Designing a minibinder against CutA

The target is the divalent-cation tolerance protein CutA. The binder is an 84-residue minibinder that meets it with two helices.

Target sequence: MNLVVLCTVPDEDSAQSIAHALVAEGLAACVNVLPRLTSVYRWEGEVTSGEELLLIIKTRQERYAALEARIKELHPYTVPEIIALPIQHGSKDYLDWLIQSTQ

Starting binder: GLADRKWSLREAEEALAELQEFKKEYERYVHRKRKGEASEDEQKRMRKANLVFLRLAQIVHAQYRRAAARYAAAGGSPSSQQQQ

A model of the two together, with the target as the first chain:
């Protein structure tokens, strides 16, 4: 099963460090880094907001556990936001490349 | 360098604990910054500290895995997986 994993990061340095590590180590086929996301959430009893970045990570189910562990090692938060969604459909050539890139 | 030398398991565990303490400090700093409560000097210091964290996290976690493997091998009897 192929996955899209969404992870937010608080700064560009963390985004680049995590994205490069995941791709270089074959844990993800590709990571898109989206700047200037506004996050709205509750922190210590108060609704707060702030700018973050979004990582859109493409990988395989077989790599997810190692991918999650690696993000946790490099992420500056104790409990980083990491969620995975199944890829229902994708172009065959792209999904073949995704699999080959995460062997 | 730090990546090349052999760490004890205790050394690696202490370094992991320091990384976890940094994460708590950094996350609280981010929220103070979002409230406008972080000076420019603090922002520069915390960015530099986070860059150091990012480099050390890779080294420390690799050293922990190696030290844990060595500790397990030293504390166990020879197993059926022992090389001939």
């Amino acid at each position: 099963m192929n996955l899209v994993v969404l992870c937010t990061v608080p700064d560009e340095d963390s985004a680049q460090s995590i994205a490069h590590a995941l791709v270089a180590e074959g844990l993800a086929a590709c990571v898109n880094v989206l700047p200037r996301l506004t996050s709205v959430y509750r922190w210590e009893g108060e609704v707060t907001s702030g700018e973050e970045l979004l990582l859109i990570i493409k990988t395989r189910q077989e790599r997810y556990a190692a991918l999650e562990a690696r993000i946790k090692e490099l992420h500056p938060y104790t409990v980083p936001e990491i969620i995975a969604l199944p890829i229902q459909h994708g172009s065959k050539d792209y999904l073949d490349w995704l699999i080959q890139s995460t062997q | 360098g730090l990546a090349d030398r052999k760490w004890s398991l205790r050394e690696a565990e202490e370094a992991l604990a320091e990384l976890q303490e940094f994460k708590k400090e950094y996350e609280r700093y981010v929220h103070r910054k979002r409230k406008g409560e972080a000076s420019e000097d603090e922002q520069k210091r915390m960015r530099k500290a986070n860059l150091v964290f990012l480099r050390l996290a890779q080294i420390v976690h690799a050293q922990y895995r190696r030290a844990a493997a060595r500790y397990a091998a030293a504390g166990g009897s020879p197993s059926s997986q022992q090389q001939q």

The site spans the target's helical residues around D13–S17 and A69–L74, strand residues from Y41 to E52, and loops at P10–D11 and H75–T78. All structures and binding outcomes here are in silico predictions, not measurements. Each variant is compared with the parent sequence, the best design up to that point, and every substitution is in the binder.

1. Problem: What do Q58Y, H61N and R65D do together on helix 2? Solution: The modelled interaction gets weaker. Y58 trades the target's L74 for R70, while N61 still rests against E73. D65 replaces a salt bridge to E73 with a like-charge pairing, a plausible cost, though the three substitutions cannot be separated.

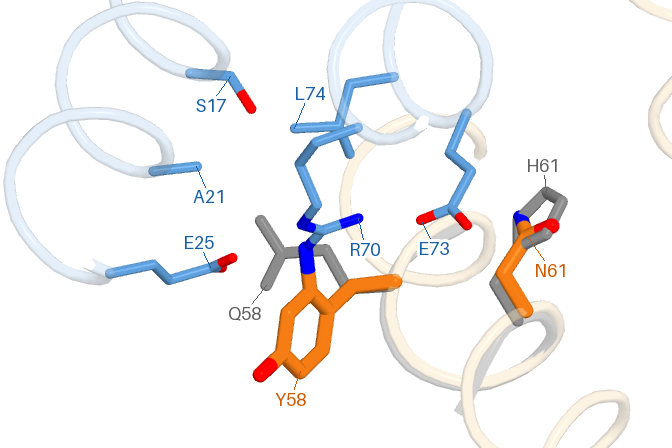
Q58Y and H61N near the target's R70, E73 and L74, with old side chains gray, new ones orange and target residues blue. Dashes in these pictures mark polar contacts in a single prediction; the text follows the consensus of the predictions, so the two can differ.

2. Problem: How does H31Y fare on helix 1? Solution: It is predicted to diminish binding. Histidine packs against the target's Y41 and W43 and hydrogen-bonds to Y41. Tyrosine keeps W43 and reaches T48 and E46, and the binder's E27 gains a hydrogen bond to T78, but these apparently do not make up for losing Y41.

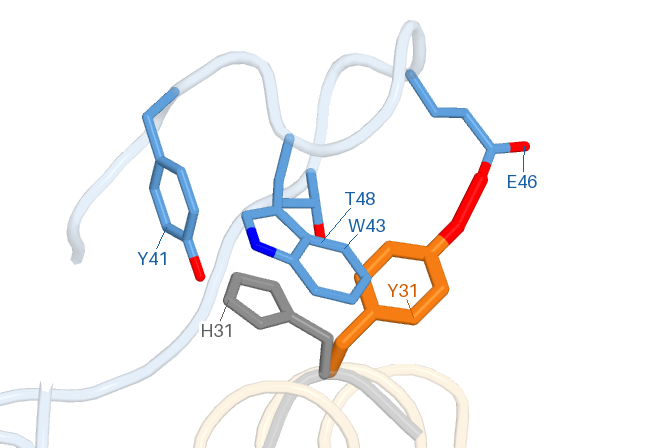
H31Y beside the target's Y41, W43, E46 and T48.

3. Problem: What about H31A? Solution: It scores far below the parent, and the model cannot place the binder reliably. A methyl group offers no hydrogen bond and probably too little surface for the target's aromatic pair.

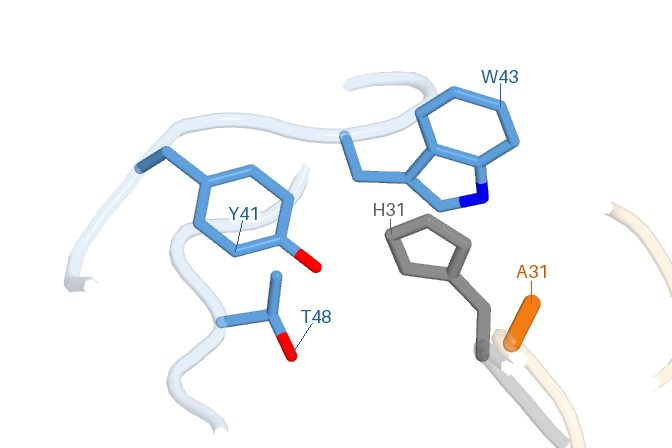
H31A overlaid on the parent pose, near the target's Y41 and W43.

4. Problem: Does R28M, on helix 1, change anything? Solution: Predicted binding holds about level. Neither side chain makes lasting contact with CutA, which may be why the charge is dispensable.

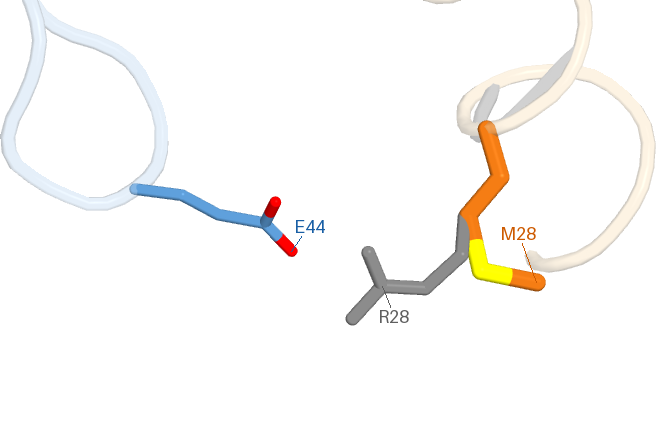
R28M and the target's E44.

5. Problem: What follows from combining Q20N, V30I and R47K? Solution: The variant scores about level with the parent, which stays in place. Position 20 remains off the interface, and lysine preserves arginine's salt bridge to the target's D13. I30 settles against P10 and Y77, which valine only grazed, without a net gain for the set.

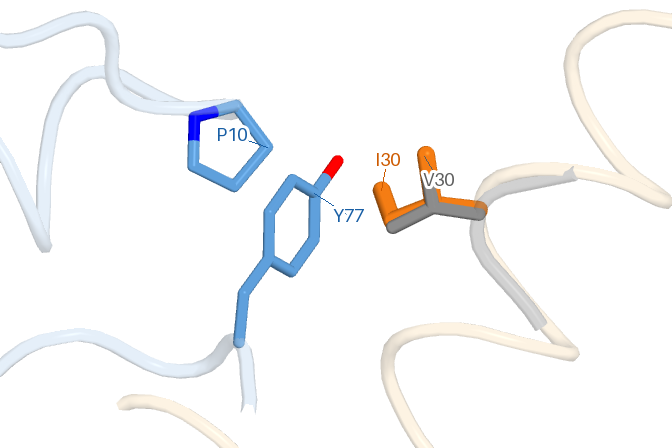
V30I beside the target's P10 and Y77.

6. Problem: How does N50L play out on helix 2? Solution: It is computed to be highly unfavorable, leaving no dependable pose. Asparagine hydrogen-bonds to the target's D11 and S14. Leucine is similar in size but nonpolar, so it would likely leave those partners unsatisfied.

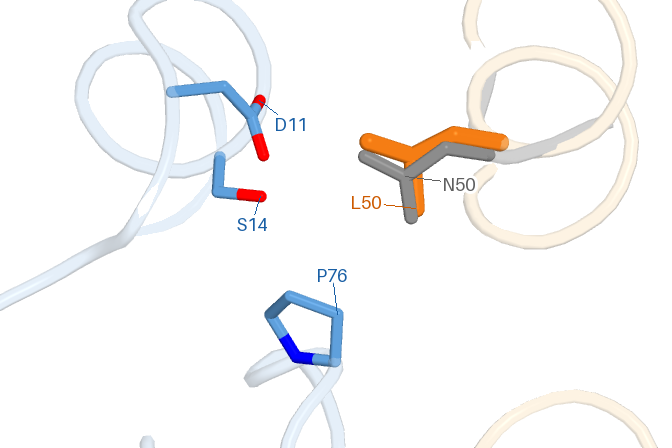
N50L overlaid on the parent pose, near the target's D11 and S14.

7. Problem: And L51I, one position along? Solution: The modelled interaction is essentially unchanged. Both isomers lie against the target's D13, suggesting that this contact tolerates either branching pattern.

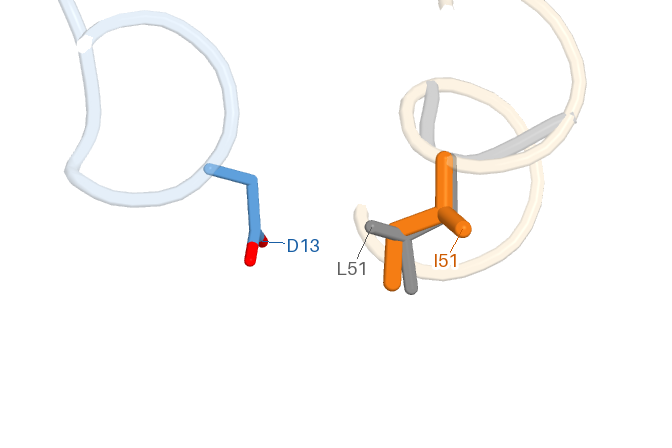
L51I beside the target's D13.

8. Problem: What happens with H31V, R34P and R47Y? Solution: Predicted binding falls sharply, and no convincing complex emerges. The variant removes side chains that hydrogen-bond to the target's Y41 and form salt bridges with E52 and D13. Proline may also distort helix 1, but the blame cannot be divided here.

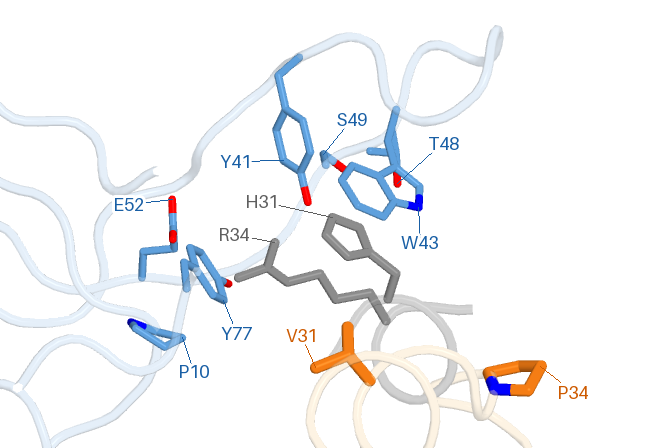
R34P and H31V overlaid on the parent pose, near the target's Y41, W43 and E52.

9. Problem: How do K23M, V30A and F53N fare as a set? Solution: They score far below the parent, with the binder's placement uncertain. K23 had hydrogen-bonded to the target backbone at K72 and H75, and F53 had covered L74, H75 and P76. Methionine lacks the amine, asparagine lacks the ring, and alanine shortens a marginal contact, so several losses may add up.

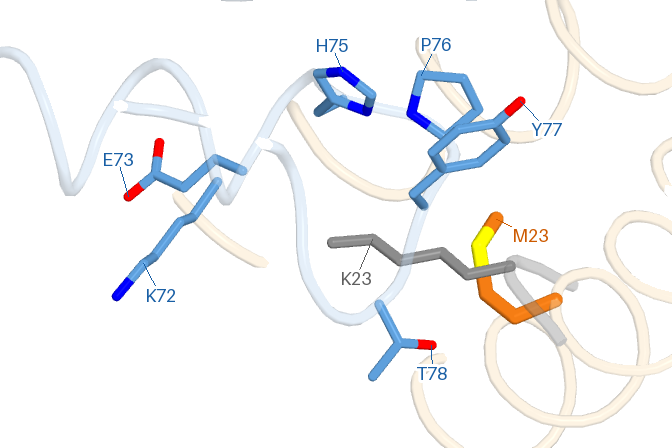
K23M overlaid on the parent pose, near the target's K72, H75 and P76.

10. Problem: What does K23D do alone? Solution: It is predicted to diminish binding greatly, and no trustworthy pose remains. Lysine lays its chain along the target's P76 and Y77 and donates hydrogen bonds to the backbone. Aspartate is short and negative, probably a poor match for carbonyl oxygens at a helix end.

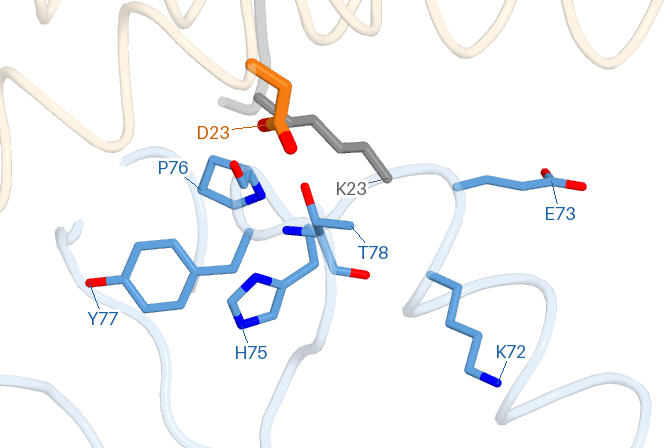
K23D overlaid on the parent pose, near the target's K72, H75, P76 and Y77.

11. Problem: What is the effect of H31V by itself? Solution: The modelled interaction gets weaker. Valine still touches the target's W43 but loses Y41 entirely. Taken with tyrosine and alanine, this suggests that histidine suits the spot because it engages both rings.

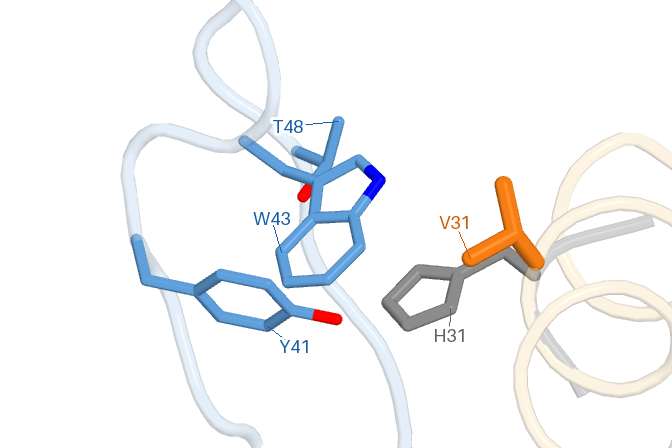
H31V beside the target's Y41 and W43.

12. Problem: What comes of Q58N? Solution: It is predicted to boost binding and joins the parent sequence. Glutamine leaned on the target's L74, whereas the shorter amide hydrogen-bonds to R70. The binder's L54 shifts its packing from S14 to L74, and its R65 no longer sits close to the like-charged R70. Any of these changes could contribute.

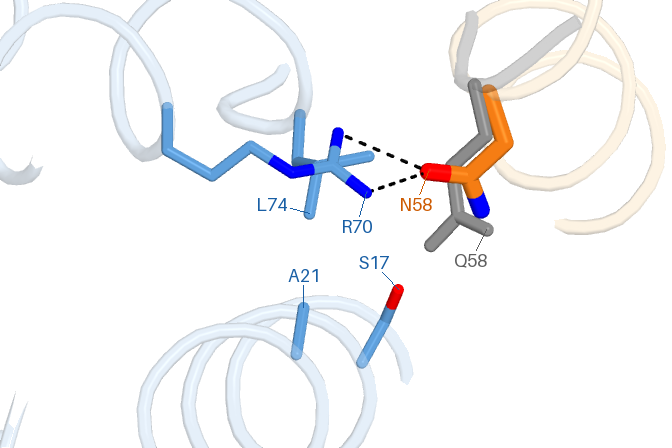
Q58N near the target's R70 and L74.

13. Problem: What do R34F, A57S and A62P do together? Solution: The variant scores above the parent, and all three are carried forward. F34 keeps arginine's packing against the target's G50 and E52 but gives up its polar links to Y41, E51 and E52. Where alanine hardly reached the target, S57 hydrogen-bonds to the E73 backbone. P62 makes no stable contact, and the binder's V30 gains packing against Y77. No single substitution can claim the gain.

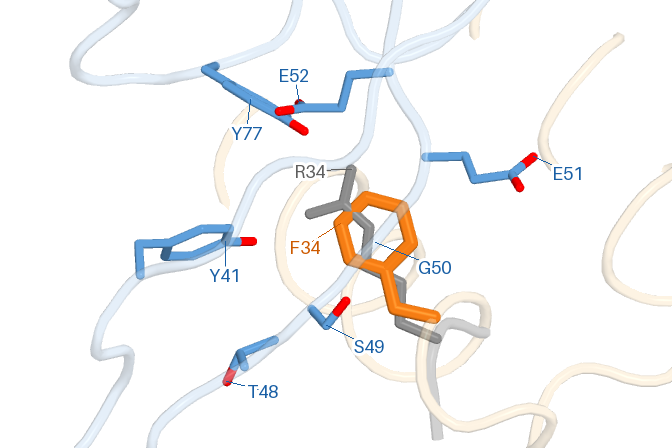
R34F near the target's Y41, G50, E51 and E52.

14. Problem: How does the set R47K, F53W and S57Y compare? Solution: The modelled interaction gets much weaker. K47 keeps the salt bridge to the target's D13, but W53 loses phenylalanine's hold on L74–P76, and Y57 only brushes E73. The binder's N50 loses its hydrogen bond to S14, while E27 gains one to the T78 backbone. The larger rings may simply not fit.

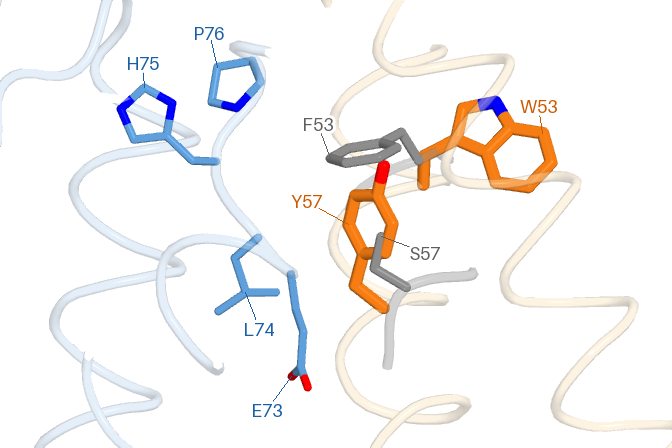
F53W and S57Y near the target's E73, L74, H75 and P76.

15. Problem: What does F34P do? Solution: It is computed to be strongly unfavorable, with no reliable docking. Proline removes the ring that lay against the target's G50 and E52. It also lacks the backbone NH that a helix relies on, so it may bend helix 1.

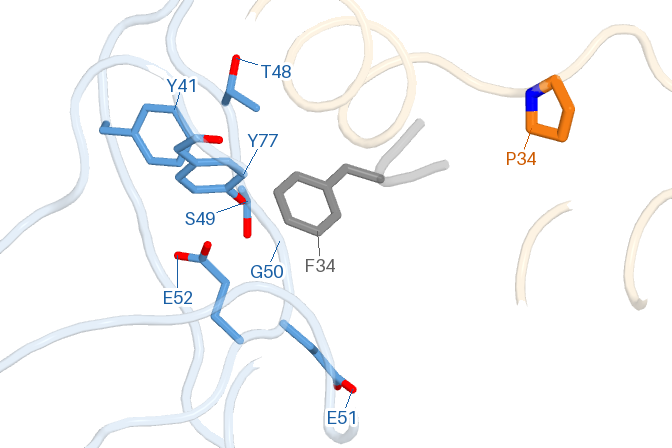
F34P overlaid on the parent pose, near the target's G50 and E52.

16. Problem: What about the reversion F34R? Solution: Predicted binding barely moves, and F34 stays. Arginine restores the polar links to the target's Y41, E51 and E52, while the binder's V30 loses its packing against P10 and Y77. The gain in variant 13 therefore probably came from A57S, A62P or both.

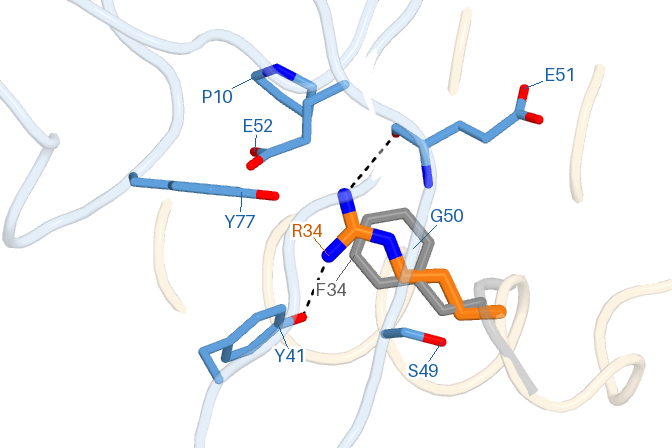
F34R near the target's Y41, E51, E52 and Y77.

17. Problem: How does H61E fare on helix 2? Solution: It scores far below the parent. Glutamate still lies against the target's E73, as histidine did, but now two negative charges meet, and the binder's F53 slips off P76. Repulsion is the likely cause.

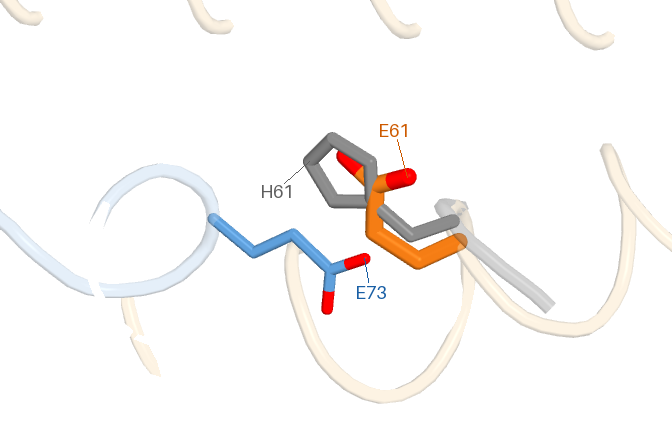
H61E beside the target's E73.

18. Problem: What results from L51Y, L54F and Q84M? Solution: The combination is predicted to diminish binding. Both leucines touched the target's D13; Y51 leaves the interface, and F54 retains only S17 and L74. M84 loses a faint contact at the binder's tail. New packing of the binder's F34 against E51 and R47 against D13 apparently falls short of compensating.

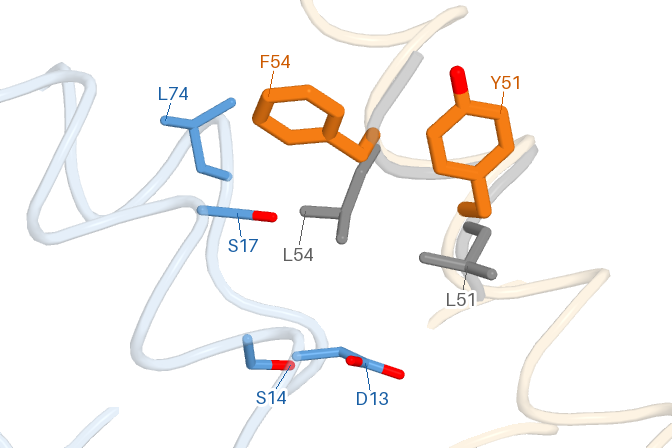
L54F and L51Y near the target's D13, S17 and L74.

The best design overall is variant 13, carrying R34F, A57S, Q58N and A62P. Its modelled interface is confident, and it is predicted to bind far better than the starting design.

Final binder: GLADRKWSLREAEEALAELQEFKKEYERYVHRKFKGEASEDEQKRMRKANLVFLRLSNIVHPQYRRAAARYAAAGGSPSSQQQQ

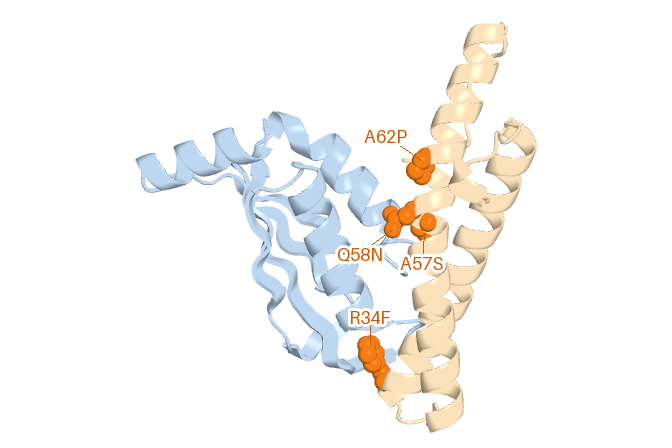
The final complex, with the target pale blue, the binder pale orange and side chains that differ from the start shown as orange spheres.

So what does CutA want from a binder? On helix 1, the predictions favor lysine at 23 to reach the target backbone at K72 and H75, and histidine at 31 to engage both Y41 and W43. Position 34 accepts phenylalanine or arginine lying across G50 and E52. The binder's Y26 and E27 also contact the site, but were never varied.

On helix 2, they favor small polar side chains: N50 for the target's S14, N58 for R70 and, less certainly, S57 for the E73 backbone. Changes made only in groups suggest keeping a positive charge at 47 for D13, phenylalanine at 53 for L74–P76, and aliphatic residues at 51 and 54. The predictions argue against acids at 23 or facing the target's E73, leucine at 50, proline at 34 and, tentatively, bulkier rings along the binding face of helix 2.